A phenylalanine in a loop of the target, flanked by a histidine and a proline, lies where two helices of a designed minibinder meet the protein's surface. The target is a putative zinc ribbon domain-containing protein from the Parcubacteria group, possibly a single domain of it.

Target sequence: MEQKPRCQSCGIPVGEFIQKDGSKAANFGTNMDGSTNSEYCSTCFQKGTYTDPDETLETMMEKTEMNMIENLHFPTARAHDLVEEITPKLKRWKRL

Starting binder sequence: SSRVLRALRRAYARVLREKSDADLLNLFKAHREWDPALSKYEFAELLAQHVIDKVEEAEGEPVDTEAARPARQAFVNTVHERLARQ

A model of the two together, with the target as the first chain:
């Protein structure tokens, strides 16, 4: 199937998902007026602003890699390669 | 190296015992969110490598790739079979 767009802060796929029970869920961020922001996930972006404005590119990469290894059971080299390829190119970090 | 290989065999057995078929499917789906083209077999290979990484970290020694090949392949085949039957 087609690749969902990535959160422009953390790189996770953003969009709608069909859960096992058949219900729909979504992980979109939100704008200041409460409307959907499809460029960011809800963990990273709420009510028109980053949920952690003190995050740096380095801390985001470390958190994302660790989550992939520990919670999603990626091999370390695979998680590292994906994060290195994706995270620095995201809108939030691109000019840093 | 025989200590590390025994640890690997135990770790593979523990994963197969402790992860339900639903747990394996959920992990596969999570990997697919990062790599939509990933096959169930390729995921089984990645999970096998994740276990090797954890054993190397815990034991402080690398796993001999050739010595581990039979255990790794058996694990990959088992995970793949469990995912295929849903």
């Amino acid at each position: 199937m087609e690749q969902k767009p990535r959160c422009q802060s953390c790189g996770i796929p953003v969009g709608e998902f069909i859960q096992k029970d058949g219900s729909k869920a979504a992980n979109f961020g939100t704008n200041m007026d409460g409307s959907t922001n499809s460029e960011y996930c809800s963990t990273c972006f709420q009510k028109g602003t980053y949920t952690d404005p003190d995050e740096t590119l380095e801390t985001m990469m470390e958190k994302t890699e660790m989550n992939m290894i520990e919670n999603l059971h990626f091999p370390t080299a695979r998680a590292h390669d994906l994060v290195e390829e994706i995270t620095p190119k995201l809108k939030r970090w691109k000019r840093l | 190296s025989s200590r590390v290989l025994r640890a690997l065999r135990r770790a593979y057995a523990r994963v197969l015992r402790e992860k339900s078929d639903a747990d394996l499917l959920n992990l596969f789906k999570a990997h697919r969110e990062w790599d939509p083209a990933l096959s169930k077999y390729e995921f089984a290979e990645l999970l096998a490598q994740h276990v090797i990484d954890k054993v190397e970290e815990a034991e402080g020694e690398p796993v001999d790739t050739e010595a581990a090949r039979p255990a790794r392949q058996a694990f990959v085949n088992t995970v793949h079979e469990r995912l295929a039957r849903q």

The structures are models, and whether an edit strengthens, weakens or maintains binding is decided by computation, without measurement.

That phenylalanine is the target's Phe74. The binder approaches it with His31 and Trp34 from helix 2 and His50 from helix 3. Around the edges, the binder's Asp35 and Lys54 form salt bridges with the target's Arg78 and Glu70. Every edit is made in the binder, and each variant is compared with the parent sequence, the best design up to that point.

With W34L+D35W, predicted affinity falls. The binder's Trp34 reaches the target's Gly11, Ile12, Thr64, Met68, Phe74 and Ile86. Leucine keeps Phe74 and the backbone hydrogen bond to the target's Arg6 and picks up Pro13, but leaves the rest. In the following loop, tryptophan rests against the target's Arg78 without the salt bridge that aspartate made. Either the reduced nonpolar contact or the missing charge pair could be responsible.

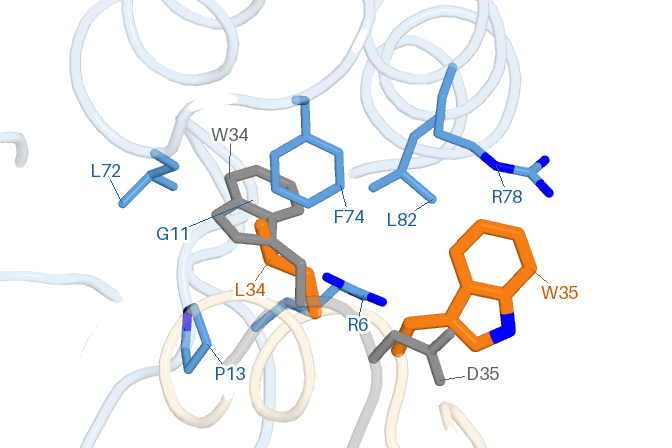
W34L+D35W near the target's Arg6, Pro13, Phe74 and Arg78, with old side chains in gray, new ones in orange and target residues in blue. Here and below, any dashes link polar atoms that lie close in one sampled model; the text counts only contacts that most of the models share.

H31F is predicted to weaken binding. In helix 2, the binder's His31 touches the target's Phe74 and hydrogen-bonds to the backbone of its Leu72. Phenylalanine contacts the target's His73 and Phe74 but has no polar group for that bond. The larger, rigid ring may fit awkwardly against this loop.

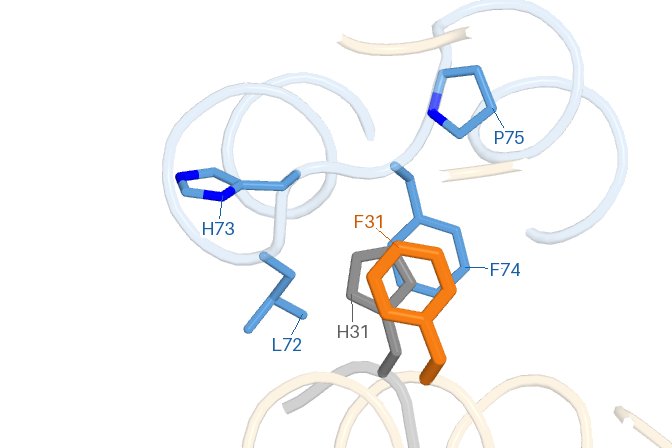
H31F beside the target's Leu72, His73, Phe74 and Pro75.

F28Y leaves predicted affinity about the same. The edit adds a hydroxyl to a ring in helix 2, and neither residue makes lasting contact with the target.

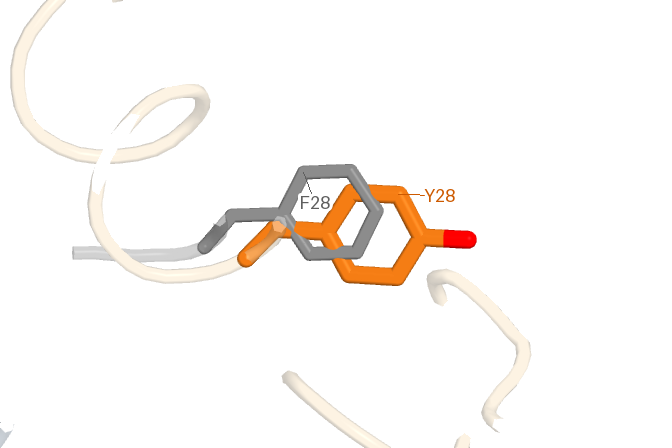
F28Y, with no target residue near enough to be drawn.

L46R also makes little difference to predicted binding. Like the leucine in helix 3, arginine lies against the target's Pro75, presumably using its hydrocarbon stem. It also reaches the target's Arg78, bringing like charges together, and any repulsion seems small or offset.

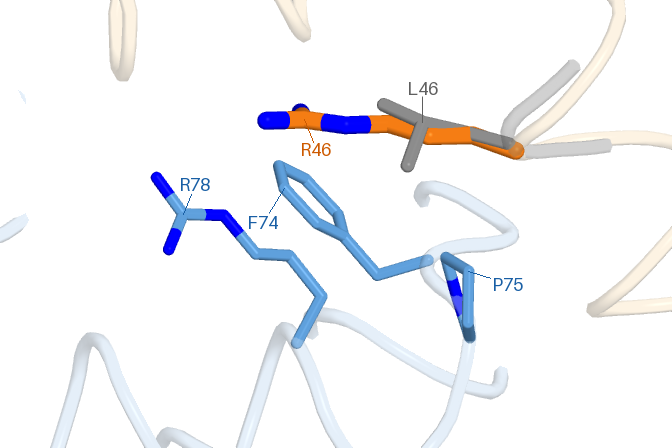
L46R with the target's Phe74, Pro75 and Arg78.

For D35E+H50G, predicted affinity holds steady. Glutamate preserves the salt bridge to the target's Arg78 and extends to its Leu82. The binder's His50 lies against the target's Ile69, His73, Phe74 and Pro75 and hydrogen-bonds to the Phe74 backbone, whereas glycine only grazes the loop. The binder's Lys54 trades its salt bridge for a hydrogen bond to the target's His73. Either the histidine matters less than its contacts suggest, or the new interactions compensate.

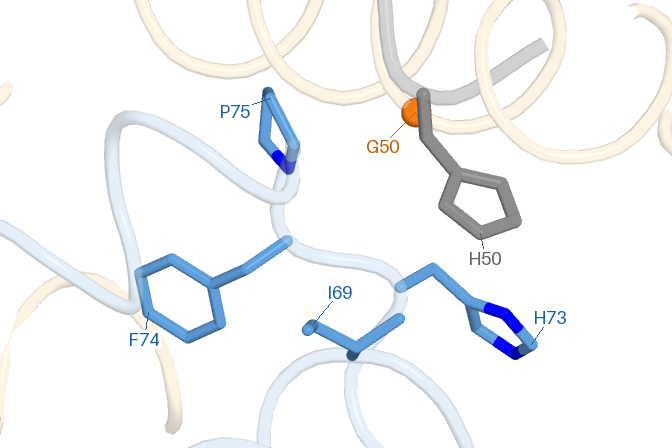
H50G opposite the target's Ile69, His73, Phe74 and Pro75.

Predicted affinity falls with H31I. Isoleucine touches the target's Leu72 and Phe74 but cannot hydrogen-bond to the Leu72 backbone, and the binder's His50 loses the target's Pro75. A side chain that branches close to the backbone has few ways to adjust, which may be a handicap here.

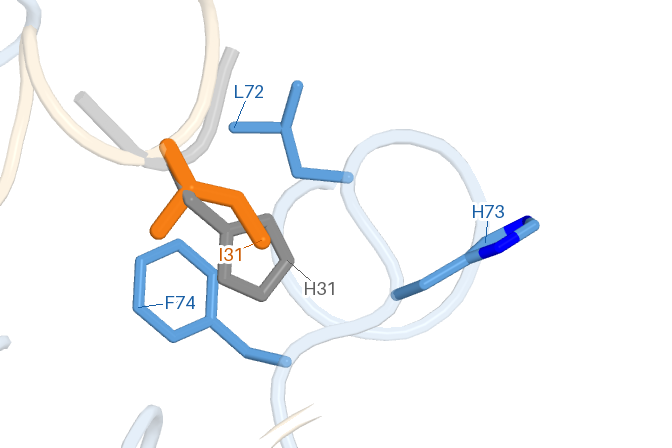
H31I next to the target's Leu72, His73 and Phe74.

Q49E is predicted to be roughly neutral. Glutamine and glutamate have nearly the same shape, and each leans from helix 3 onto the target's Pro75. The added charge finds no partner.

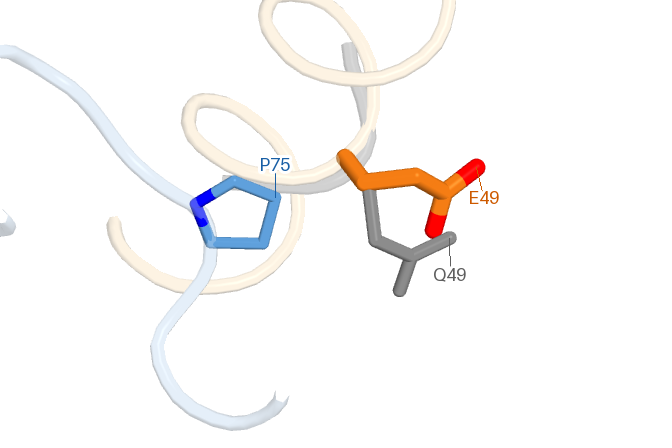
Q49E alongside the target's Pro75.

L27Y+L47Q brings no clear shift in predicted affinity. Tyrosine in helix 2 covers the target's Leu72 and His73, as leucine does. In helix 3, glutamine replaces a nonpolar contact with the target's His73 by a hydrogen bond to its backbone. The binder's His50 moves its own bond from the backbone of the target's Phe74 to that of Ile69. This edge apparently accepts several arrangements.

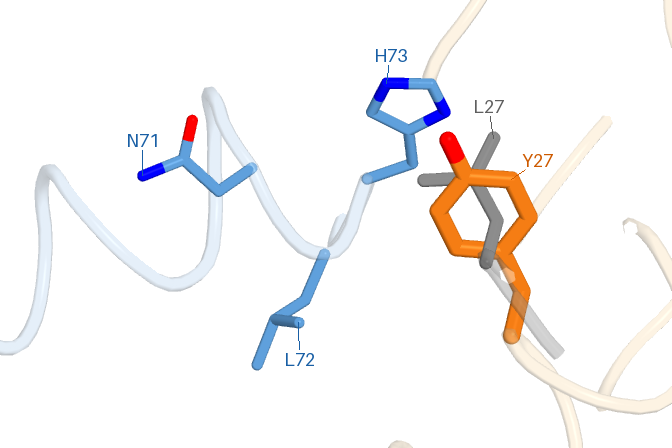
L27Y with the target's Asn71, Leu72 and His73.

P36H+D53T is predicted to weaken binding. Histidine keeps the loop proline's contact with the target's Gln3 and adds a hydrogen bond to it. In helix 3, however, the binder's Asp53 accepts a hydrogen bond from the backbone of the target's Thr76, which threonine only brushes. The cost could come from that lost bond or from removing a proline that stiffens the binder's loop.

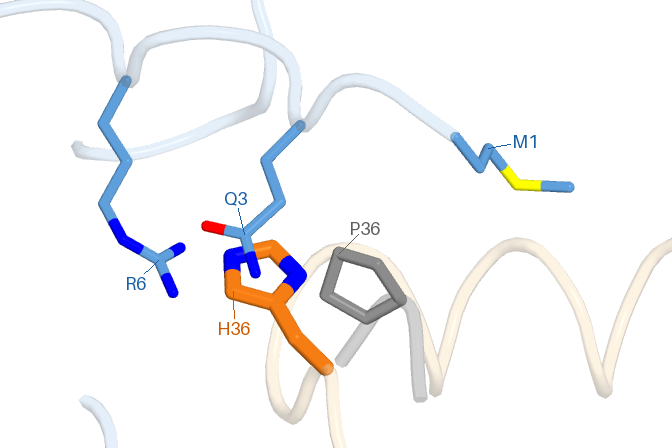
P36H near the target's Met1, Gln3 and Arg6.

Predicted affinity is essentially unchanged by K19M+R32K. The binder's Lys19, in a loop, and Arg32, in helix 2, make only glancing contact with the target's His73 and Met1, respectively. Neither replacement keeps a regular contact, but there is little to lose.

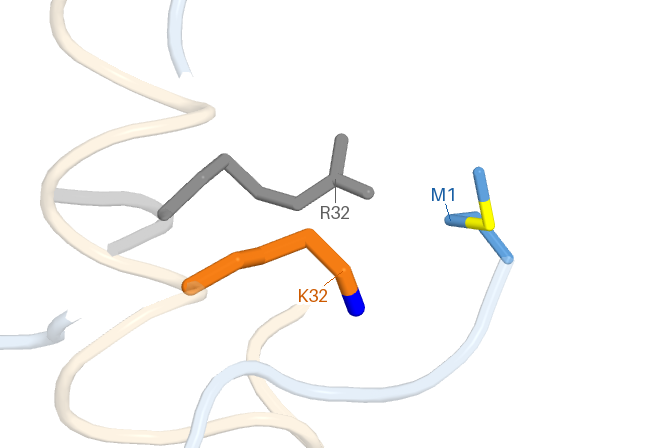
R32K and the target's Met1.

With W34R+H50Y, predicted affinity falls sharply. Arginine still reaches the target's Ile12, Met68 and Phe74, but gives up Gly11, Thr64 and Ile86 and places a positive charge near the target's Arg6. Tyrosine stays on the target's His73-to-Pro75 stretch, bonding to His73 instead of the Phe74 backbone. A charge in a largely nonpolar pocket, next to a like charge, is a plausible cause, although the bulkier ring at binder position 50 may contribute.

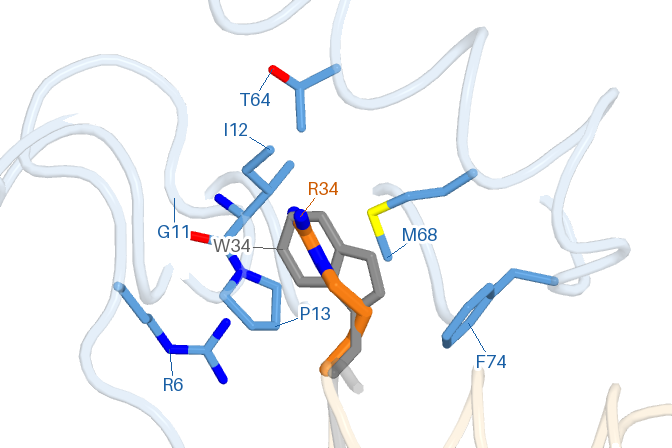
W34R among the target's Arg6, Ile12, Met68 and Phe74.

H31M is predicted to preserve binding. Methionine keeps the contact with the target's Phe74 and forgoes the bond to its Leu72 backbone, while the binder's Leu46 gains the target's Arg78. Since phenylalanine and isoleucine lose the same bond and fare worse, that loss alone cannot explain their results. Shape probably matters, with flexible, unbranched methionine settling where they cannot.

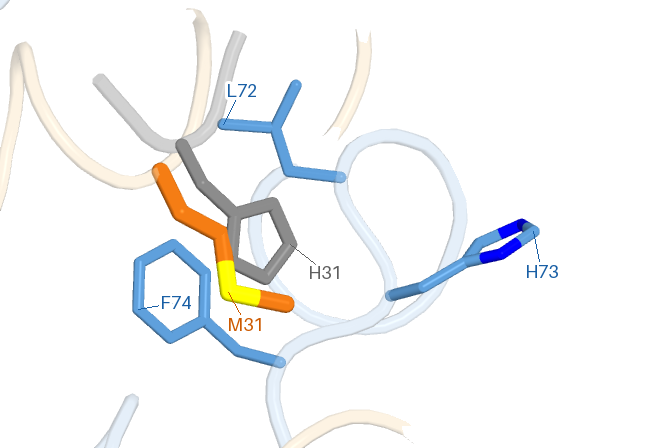
H31M against the target's Leu72, His73 and Phe74.

E33I+H50I lowers predicted affinity. Near the end of helix 2, isoleucine retains glutamate's contact with the target's Pro13, and its backbone takes over the bond to the target's Arg6 from the binder's Trp34. The isoleucine in helix 3 touches only the target's His73, and the binder's Leu27 loses its contacts. Because the variant with glycine at position 50 holds up, the missing histidine is an incomplete explanation; either branched replacement may fit poorly.

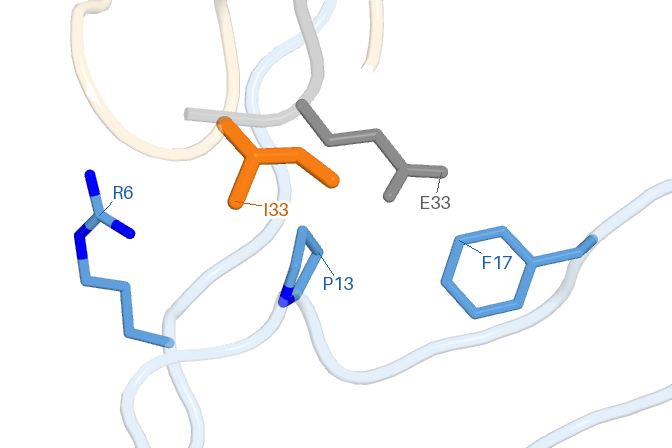
E33I near the target's Arg6, Pro13 and Phe17.

With S20D+E33Q, predicted affinity rises. The binder's Ser20, in a loop, has no regular partner, whereas aspartate forms a salt bridge with the target's Lys20, and the binder's Asp23 joins in. Glutamine keeps the contact with the target's Pro13 and hydrogen-bonds to the backbone of its Glu2 and Lys4, while the glutamine's own backbone bonds to the target's Gln3 and Arg6. An amide can both donate and accept hydrogen bonds, which suits an exposed stretch of main chain. Either edit may supply the gain, and both enter the parent sequence.

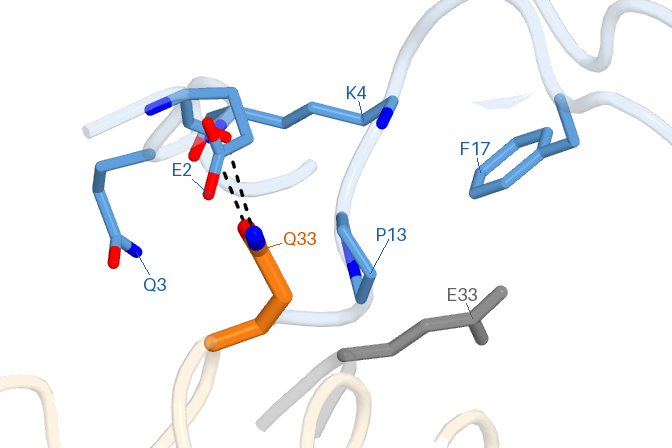
E33Q with the target's Glu2, Gln3, Lys4 and Pro13.

H50K+D53R is predicted to weaken binding greatly. The binder's His50 and Asp53 bond to the backbone of the target's Phe74 and Thr76, but the variant cannot be placed reliably on the target, so its contacts are unknown. Long, positive side chains may be unwelcome on this face of helix 3, and arginine cannot accept a hydrogen bond as aspartate does.

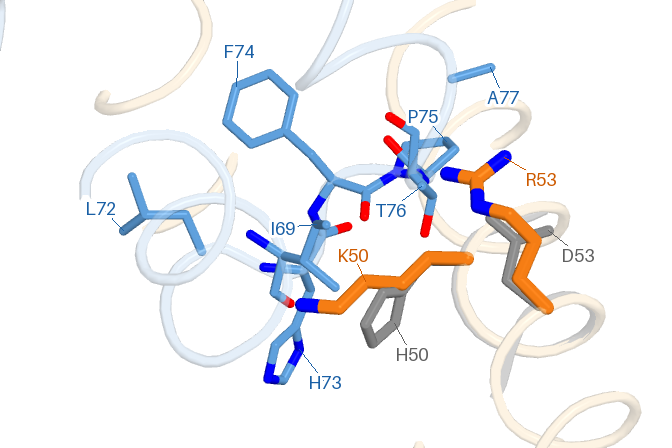
H50K+D53R, overlaid on the earlier design's pose, with the target's His73, Phe74, Pro75 and Thr76.

F28Y, now made alongside S20D+E33Q, is predicted to strengthen binding and joins the parent sequence. Again neither ring has a lasting target contact. Elsewhere, the binder's Lys19 and Leu27 gain contact with the target's His73, and the binder's Trp34 loses the target's Thr64. The effect may be indirect, and the contacts do not settle why an edit that is neutral in the starting design helps here.

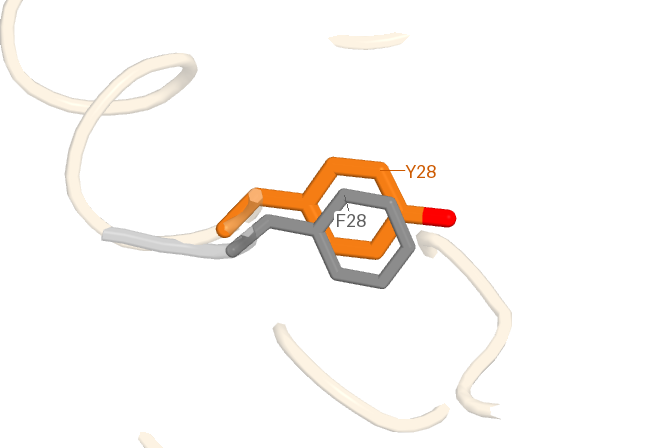
F28Y in the updated binder, with no target residue within drawing range.

W34Y+H50Q leaves predicted affinity roughly level. Tyrosine keeps tryptophan's contacts with the target's Pro13, Met68, Phe74, Leu82 and Ile86, while giving up Arg6, Gly11 and Ile12. Glutamine stays along the target's His73-to-Pro75 stretch and hydrogen-bonds to its His73 and Ile69 backbone, in place of the Phe74 backbone. Set beside the leucine and arginine variants, this suggests that the pocket prefers an aromatic ring, though each comparison includes a second edit.

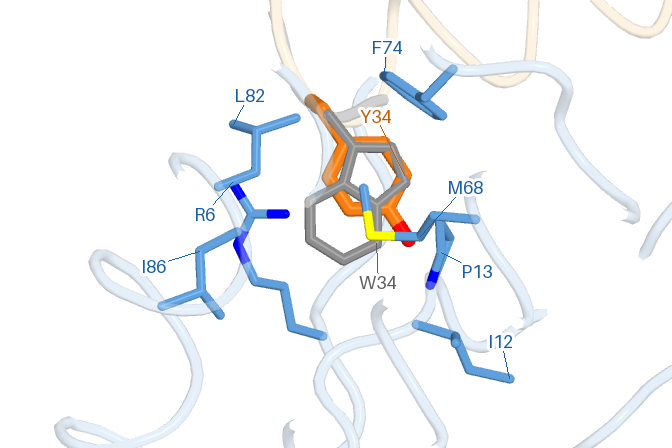
W34Y among the target's Pro13, Met68, Phe74, Leu82 and Ile86.

Q33K causes a large fall in predicted affinity. Lysine keeps only the contact with the target's Pro13, and all of glutamine's hydrogen bonds to the target's N-terminal segment disappear. The binder's Asp20 also loses its salt bridge. This single edit shows that position 33 matters in its own right. Lysine cannot reproduce an amide's bonding, and its charge may be unfavorable near the target's Lys4 and Arg6.

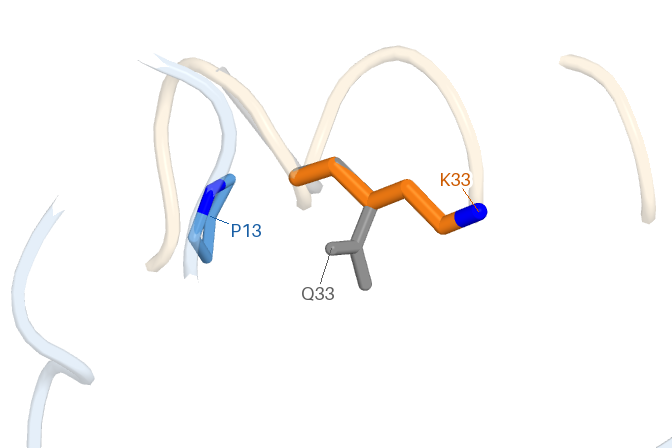
Q33K by the target's Pro13, with the old binder overlaid on the new pose.

The best design overall carries S20D+F28Y+E33Q. It is predicted to bind far better than the starting design, and its interface is modelled with confidence.

Final binder sequence: SSRVLRALRRAYARVLREKDDADLLNLYKAHRQWDPALSKYEFAELLAQHVIDKVEEAEGEPVDTEAARPARQAFVNTVHERLARQ

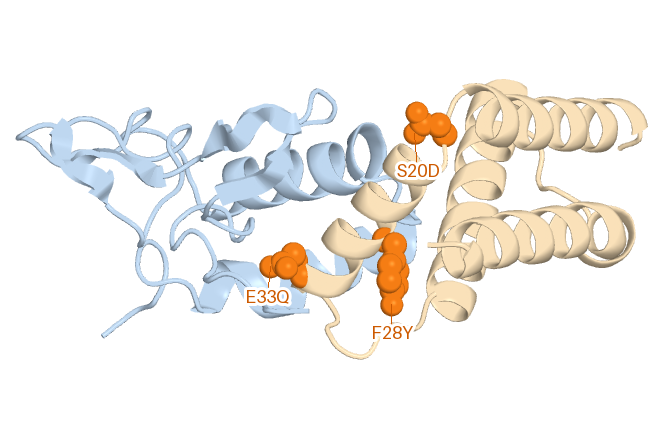
The whole final complex, with the target in pale blue, the binder in pale orange and side chains that differ from the start as orange spheres.

For this target, the predictions favor an aromatic residue, tryptophan or tyrosine, at binder position 34, in the pocket lined by the target's Met68, Phe74, Leu82 and Ile86. Next door, they favor glutamine at 33 to bond with the target's N-terminal backbone, and histidine or flexible methionine at 31. Acidic residues appear to suit binder positions 20 and 35, opposite the target's Lys20 and Arg78, and position 53, facing its Thr76 backbone, although none is tested alone. Tyrosine at 28 helps once Asp20 and Gln33 are in the binder.

Binder positions 27, 46, 47 and 49 tolerate the replacements tried, and position 50 accepts glutamine or glycine in the pairings tested. The predictions argue against phenylalanine or isoleucine at 31 and, strongly, lysine at 33. With less certainty, because the edits come in pairs, they also discourage leucine or arginine at 34, isoleucine or tyrosine at 50, and positive charges together at 50 and 53.